# Editing a minibinder against a Fur family transcriptional regulator

The target was a transcriptional regulator of the Fur family: MKTDKISMTMKNEIENKLRDKNTKPTSMRILVYDFLASQQVALSLSEIENYFYPADRITLYRTLKTFEEKGIVHSIQENNTSKYRLCSDDCSEQTHRDWHLHLYCKICKQTTCRTDISFKQPSDAAVQIDEVRLFAKGICENCLPKSMQ

The binder began as this sequence: SNSIRLEIELEDDITDEELGAIILFALREAARRSARRGRPASARLTLRRDGDNVLVLVLDDDGNAYLVVYDRRTGEARVARRLN

Here is the predicted structure of the unmutated complex.
Amino acid sequence: MKTDKISMTMKNEIENKLRDKNTKPTSMRILVYDFLASQQVALSLSEIENYFYPADRITLYRTLKTFEEKGIVHSIQENNTSKYRLCSDDCSEQTHRDWHLHLYCKICKQTTCRTDISFKQPSDAAVQIDEVRLFAKGICENCLPKSMQ
Amino acid sequence: SNSIRLEIELEDDITDEELGAIILFALREAARRSARRGRPASARLTLRRDGDNVLVLVLDDDGNAYLVVYDRRTGEARVARRLN
């Protein structure tokens, strides 16, 4: 798969971001990263698949799983569908297990990742937590009228 | 494995600091439940403001319902009472 549609400067930046997350920057990985970076909302596998037609769905799924394992993307559950969004730059392979809140806005119907509410595993618990999924529903900052603040 | 899922309904404007503290409390409670029964745990939280408190209705996947109170002045959350 070719990266000809990505500027050389942007391609180099994406390559560096992938290497920073211990992820080899293949052409498929660069293209998927660039697409997700251009999106303001989380996307389902089907939505990503539609953009990359005729790329193979299984290959795209594996790319997203690798990104999730490496802390490059997060998956979130929205209306019984898994959606994917880039993590902030402060996510690492270890901190990928630091759990992020995803907010669904009842007004604009967009799901955002709230990286400023990230959590690490509770340090005083006798119990190891392997996975956390946090989904919130409410009204986002942009839809909350300023007169109500 | 100890996998936790929290579903959160925000009925009022809750600050990121308050929400973070409440989620951390709920994660600790759910993790203990997951470990005790040897399987994943989930809970639904409904957050509402009441003066200097945030009231958190918790419905867990064992059918328990209980009220958690987060005190905005101290930054602490506690289980206030069982509802069922």

Nobody measured binding here, so every structure and outcome that follows is a computed prediction.

## Helix 1 beside the target's long loop

We begin with S1G+G20L, which was predicted to be neutral. Binder position 1 only grazed the target's D130, as serine or as glycine. On helix 1, the new leucine rested against target F119, which glycine had merely brushed, and the binder's L24 joined it there. The extra contact brought no evident gain, so the starting design remained the parent sequence, the best so far and the basis for the next mutant.

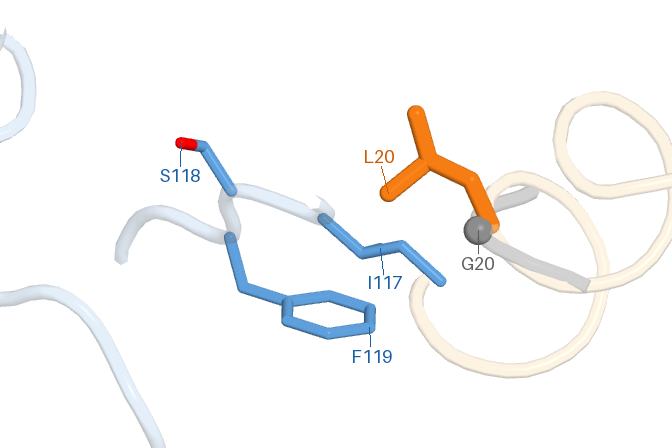
G20L beside target I117, S118 and F119, with the old side chain in gray, the new one in orange and the target's residues in blue. In every panel, a dashed line is a polar contact in that particular model; the text follows the consensus of the predictions, so the two can differ.

With D16I+L27H, predicted affinity fell sharply. The binder's D16 had formed a salt bridge with target R114, and its L27 had leaned on target V132. The mutant could not be placed reliably, so its contacts were unknown. Polar histidine may have suited that greasy spot poorly, though the lost salt bridge could also have mattered. Neither edit was kept.

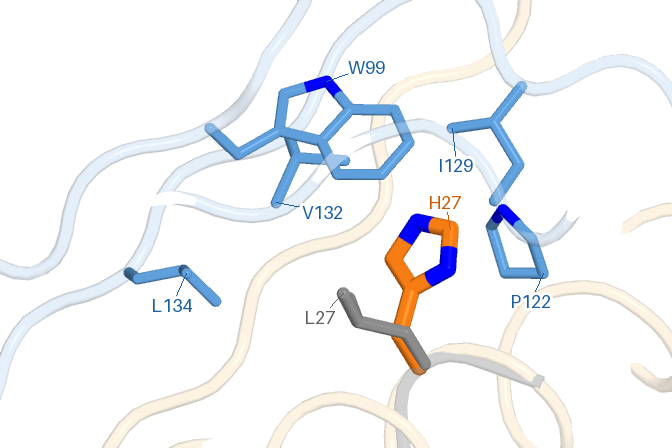
L27H, overlaid on the parent's pose, among target W99, P122, I129, V132 and L134.

## The paired strands and the neighbouring helix

L6F+I8R was predicted to be severely deleterious. In the parent sequence, binder strand 1 ran along a target strand, with the backbone of L6 hydrogen bonded to target R133 and F135, and that of I8 to target F135 and K137. Their side chains met target L134 and A136, respectively. The discarded mutant had no dependable binding mode, perhaps because a ring and a long charged chain could not fit while the backbones stayed paired.

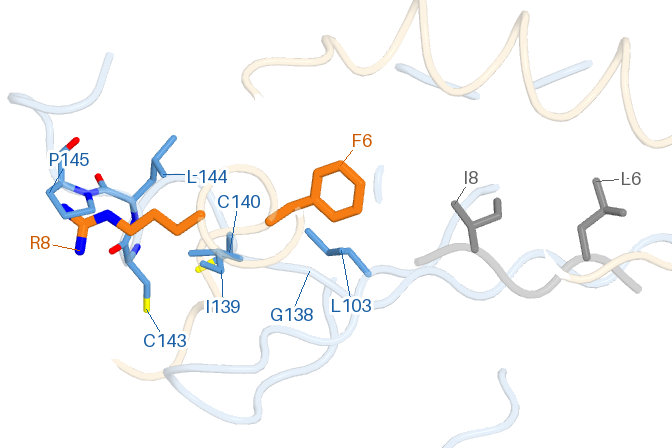
L6F+I8R, overlaid on the parent's pose, with target residues including L103, G138, I139 and L144.

Next came N2Y+I4F+L10Y+A35W, which was expected to reduce affinity and was set aside. The binder's N2, I4 and L10 had made hydrogen bonds along the target backbone between Q128 and K137, while its A35 touched target V127. Large aromatic rings may have crowded these sites, but the modelled complex was too uncertain to show which, if any, did so.

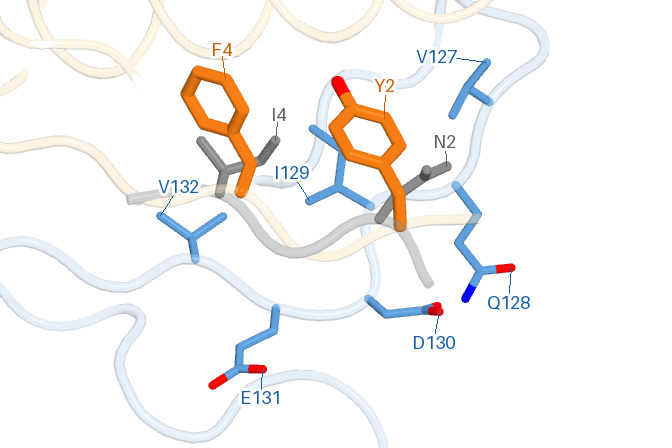
N2Y+I4F alongside the target stretch from V127 to V132.

For L6I+I8Y, the prediction was a large loss of affinity, and the parent sequence stood. No trustworthy arrangement replaced the old contacts with target L134 and A136. Isoleucine branches closer to the backbone than leucine, and tyrosine is much bulkier than isoleucine, so either change of shape could have disturbed the fit.

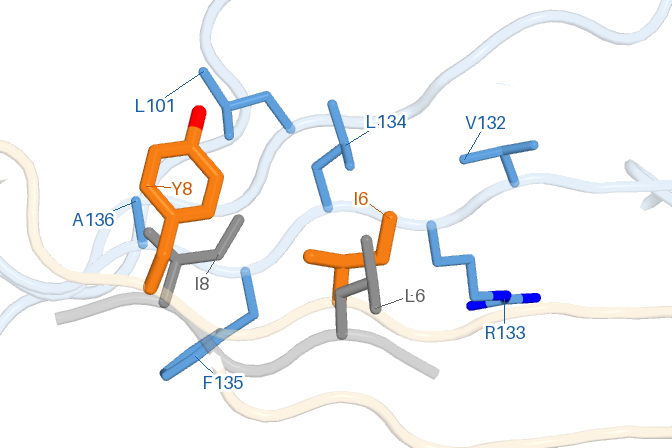
L6I+I8Y facing target L101 and the strand from V132 to A136.

R28E+E76R was predicted to be tolerated, without a gain that would have carried it forward. Binder residue 28 lay against target P122 as either arginine or glutamate, suggesting that this contact depended little on charge. Position 76, on binder strand 5, had no lasting contact with the target in either form.

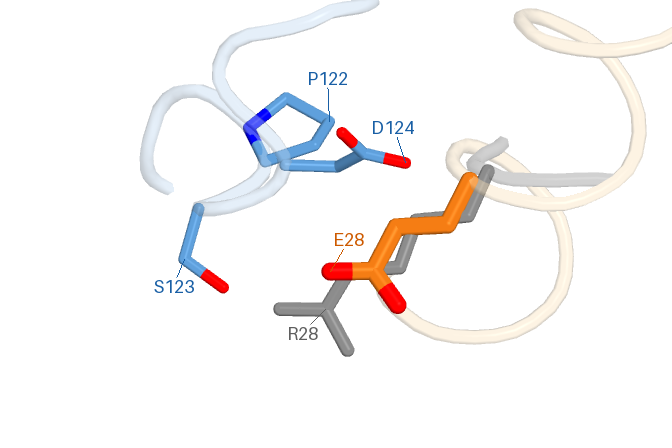
R28E near target P122, S123 and D124.

Predicted affinity fell steeply with L6D+L19N, which was dropped. The binder's L6 had sat against target L134, and its L19 against target L101 and I117. Aspartate and asparagine are costly to take out of water unless they find polar partners. That was a plausible cause, although the mutant gave no credible complex to inspect.

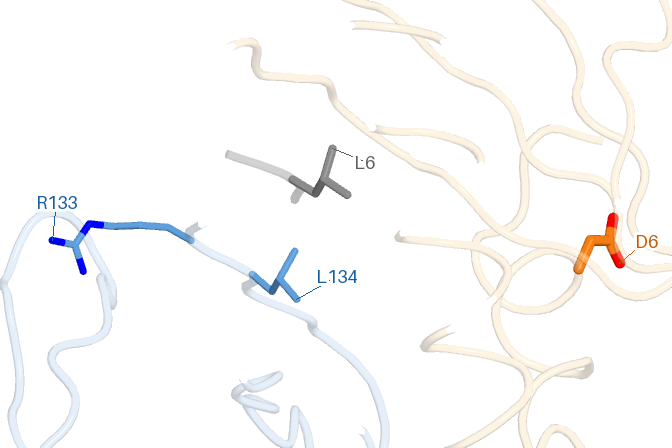
L6D, overlaid on the parent's pose, next to target R133 and L134.

The mutant I8S+R28K was predicted to be highly damaging and went no further. Its placement was unresolved, whereas the parent's I8 had covered target A136 and its R28 had touched target P122. Since position 28 had already accepted a charge reversal, suspicion fell mainly on serine, which offered little of isoleucine's hydrophobic surface.

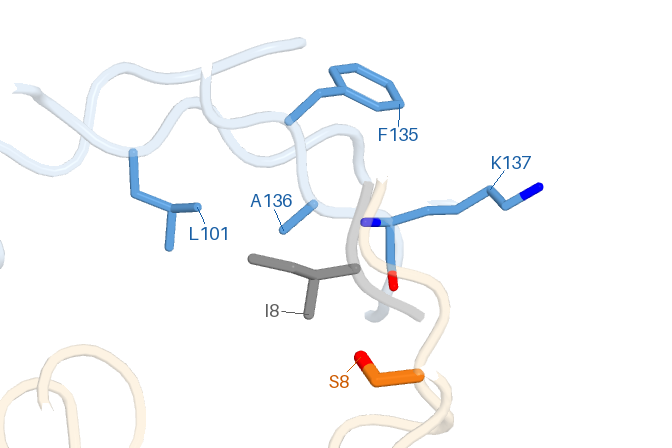
I8S, overlaid on the parent's pose, with target L101, F135, A136 and K137.

I8K+L27Y was expected to reduce affinity greatly, and it too was left behind. It replaced the aliphatic side chains that had met target A136 and V132, and no convincing bound structure emerged. Arginine, tyrosine, serine and lysine at binder position 8 had now all accompanied large predicted losses. Each came with another edit, but the pattern suggested a need for a compact hydrophobic residue.

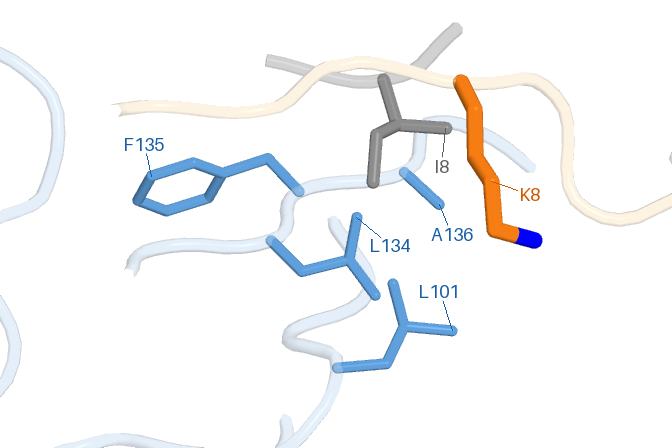
I8K beside target L101, L134, F135 and A136.

## The binder loop and the near end of helix 1

The single edit D13H was predicted to be beneficial. Aspartate in this binder loop had scarcely reached target L144, whereas histidine settled against it. A largely uncharged ring probably made a better neighbour for leucine than a carboxylate did. Here the credit belonged to one edit, and H13 entered the parent sequence.

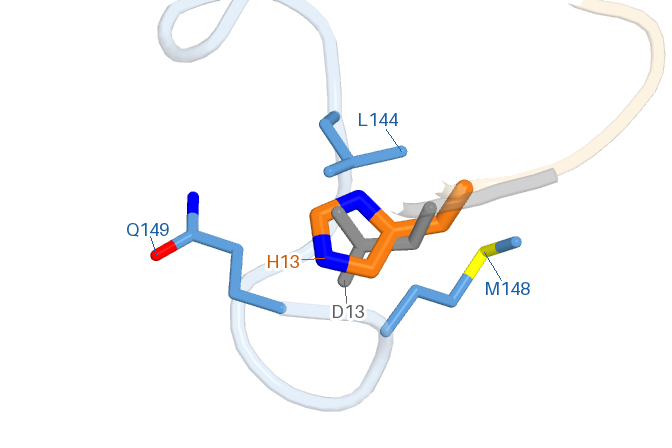
D13H with target L144, M148 and Q149.

On that background, predicted affinity rose with D16A+R28E, and both edits were kept. The binder's A16 retained contact with target I117, giving up the salt bridge to R114 but also removing a negative charge from beside target D116. Binder E28 met target P122, where R28 had made no steady contact in this parent. Binder L27 and A31 also gained contacts with target W99 and V127, respectively.

The earlier neutral result involving R28E pointed toward D16A, though neither edit was tested alone. If relief of charge repulsion helped, then in D16I+L27H the histidine or the larger isoleucine must have outweighed it.

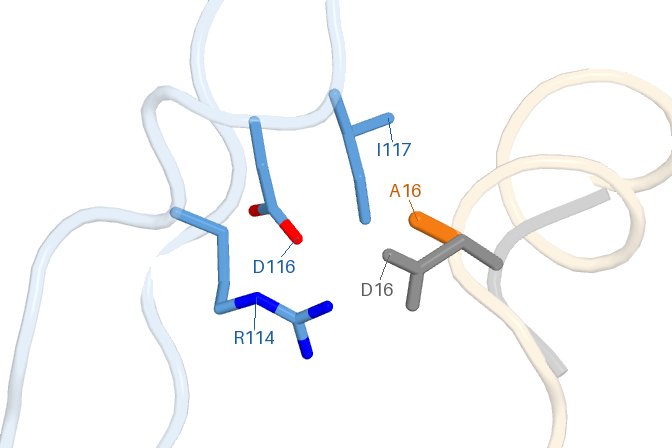
D16A among target R114, D116 and I117.

## Around the target's V127 and I129

S3N+I4W was predicted to be strongly deleterious and was not retained. The binder's S3 had hydrogen bonded to target E131, while its I4 nestled against target I129 and paired with the backbone of E131 and R133. Where the mutant would sit was unclear. Tryptophan may have been too large, in keeping with the earlier loss when I4F was among the edits, but S3N could not be cleared.

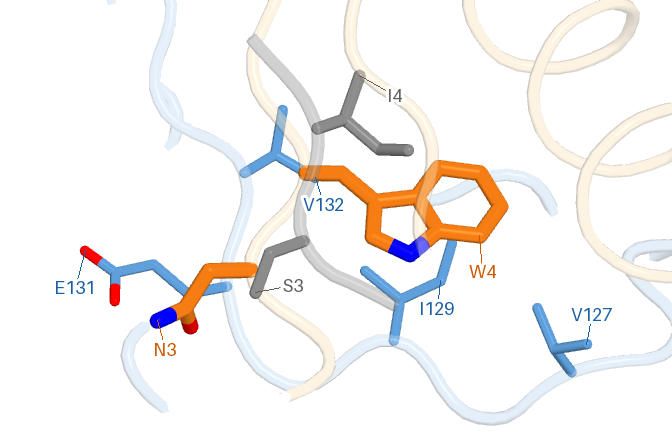
S3N+I4W near target V127, I129, E131 and V132.

S34I+A35K was expected to enhance affinity, and this mutant became the parent sequence. Binder I34 lightly touched target V127 and I129, where serine had made no steady contact. Binder K35 hydrogen bonded to the backbone of target A125, while alanine had only skimmed A126.

Other contacts shifted as well. Binder N2 came against target I129, and L27 exchanged target W99 for F119. Binder S3 lost its hydrogen bond to target E131 but lay against it, and A31 parted from target V127. No single contact could claim the gain.

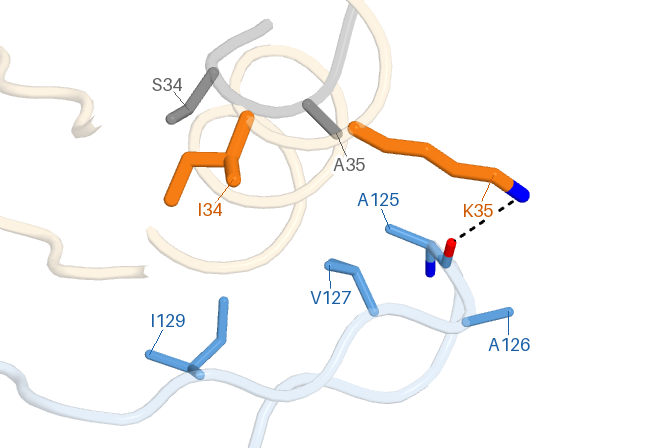
S34I+A35K beside target A125, A126, V127 and I129.

## The helix face and the outer side of strand 1

L19Q+E28T was predicted to be neutral, leaving the parent sequence unchanged. Binder Q19 stayed against target I117 but lost L101. The binder's E28 had touched target P122 and D124 and hydrogen bonded to the backbone of S123 and D124, whereas threonine only grazed D124. Removing the like charge near D124, together with new contacts such as binder I34 against target V127, may have offset the losses.

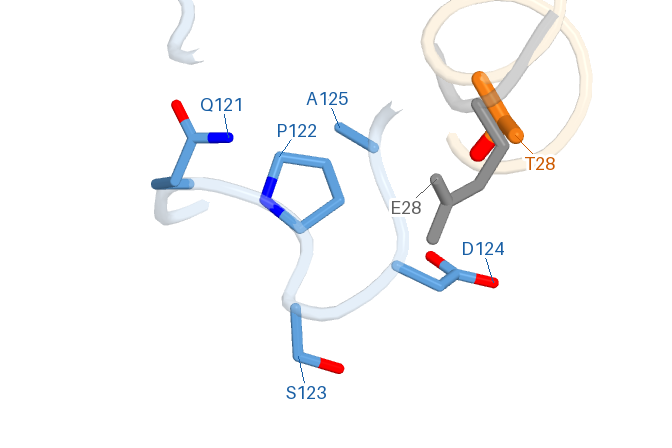
E28T alongside the target loop from Q121 to A125.

Predicted affinity held about level with G20S+K35A, which was not adopted. Serine, like glycine, made only glancing contact around target I117 and F119. Alanine gave up the hydrogen bond to target A125, while binder I34 came more firmly against target V127. The lysine's bond therefore seemed dispensable.

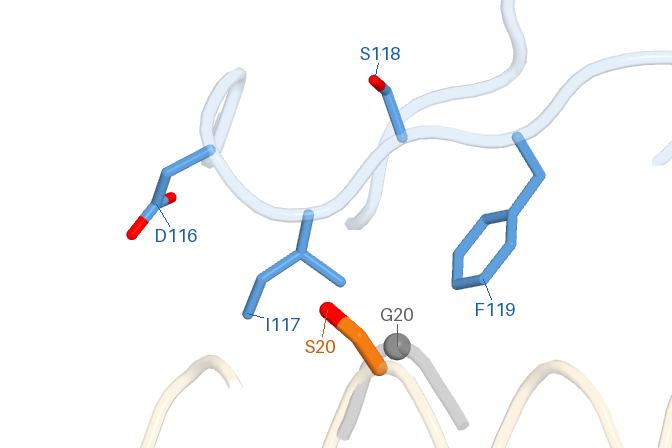
G20S with target D116, I117, S118 and F119.

E9K, a lone charge reversal, was predicted to be tolerated, and the parent sequence kept its glutamate. Binder E9 had formed salt bridges with target K106 and K137 in the starting design, but in this parent it hardly reached them. The new lysine just brushed K137. Those charge pairs were probably too loose to contribute much.

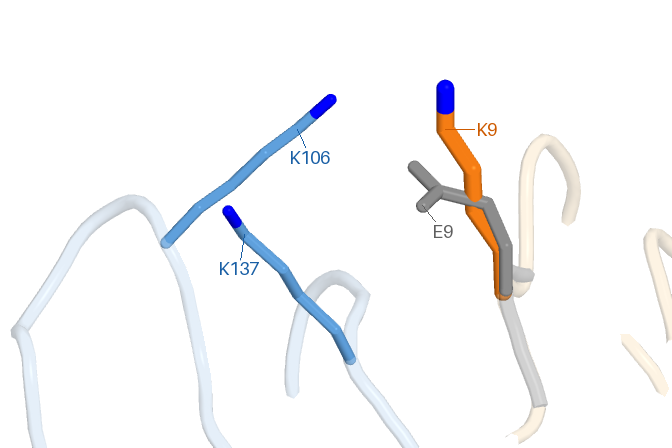
E9K near target K106 and K137.

E7D+L24Q+K35A+L57E was predicted to be advantageous, and all four edits were carried forward. Binder Q24 preserved leucine's contact with target K120 and added a hydrogen bond to its backbone, something a hydrocarbon side chain cannot do. Binder A35 traded the bond to target A125 for contact with V127, and target P122 now met binder A31 instead of L27. Binder residue 7 still only skimmed target F135, and residue 57 still had no steady contact. Q24 offered the most direct explanation, but no mutant isolated it.

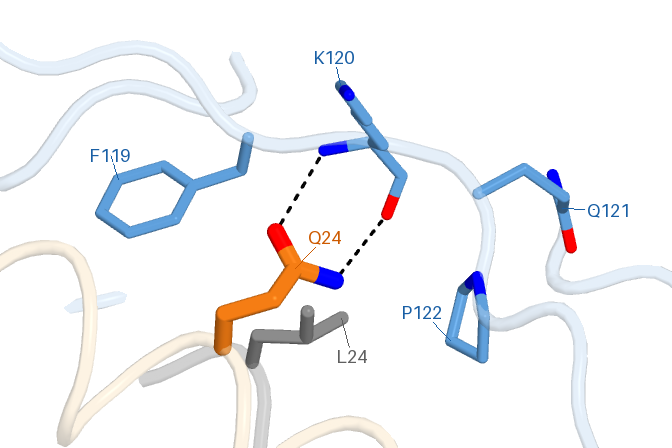
L24Q beside target F119, K120, Q121 and P122.

## The interface as a whole

That mutant was the best design overall, with a confidently modelled interface and a predicted affinity far above that of the start. It carried E7D+D13H+D16A+L24Q+R28E+S34I+L57E, with position 35 back at alanine.

Its sequence was: SNSIRLDIELEDHITAEELGAIIQFALEEAARRIARRGRPASARLTLRRDGDNVLVEVLDDDGNAYLVVYDRRTGEARVARRLN

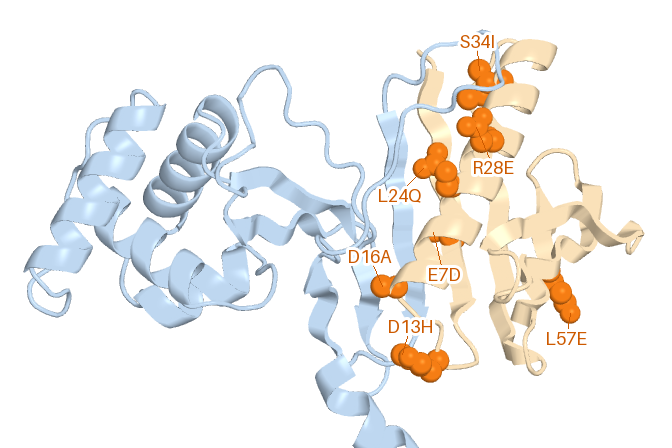
The whole final complex, with the target in pale blue, the binder in pale orange and side chains that differ from the start as orange spheres.

So what did this target want from a binder? The predictions favored a strand paired backbone to backbone with target D130 through K137, presenting the aliphatic I4, L6 and I8 to target I129, L134 and A136. Beside it, they favored a helix whose L19, I23 and L27 covered target L101, I117, F119, V132 and L134, although glutamine was tolerated at binder position 19 in one pairing.

Around that core, the clearest preference was for histidine over aspartate at binder position 13. Combined edits also supported a small, uncharged residue at 16 and polar side chains at 24 and 28 that could reach the target loop's backbone. Binder positions 9 and 20 were permissive, and 35 accepted alanine or lysine. The predictions argued against aromatic residues at binder positions 4 and 27, and against bulky, charged or polar ones at 6 and 8, with the caution that each of these was tried alongside other edits.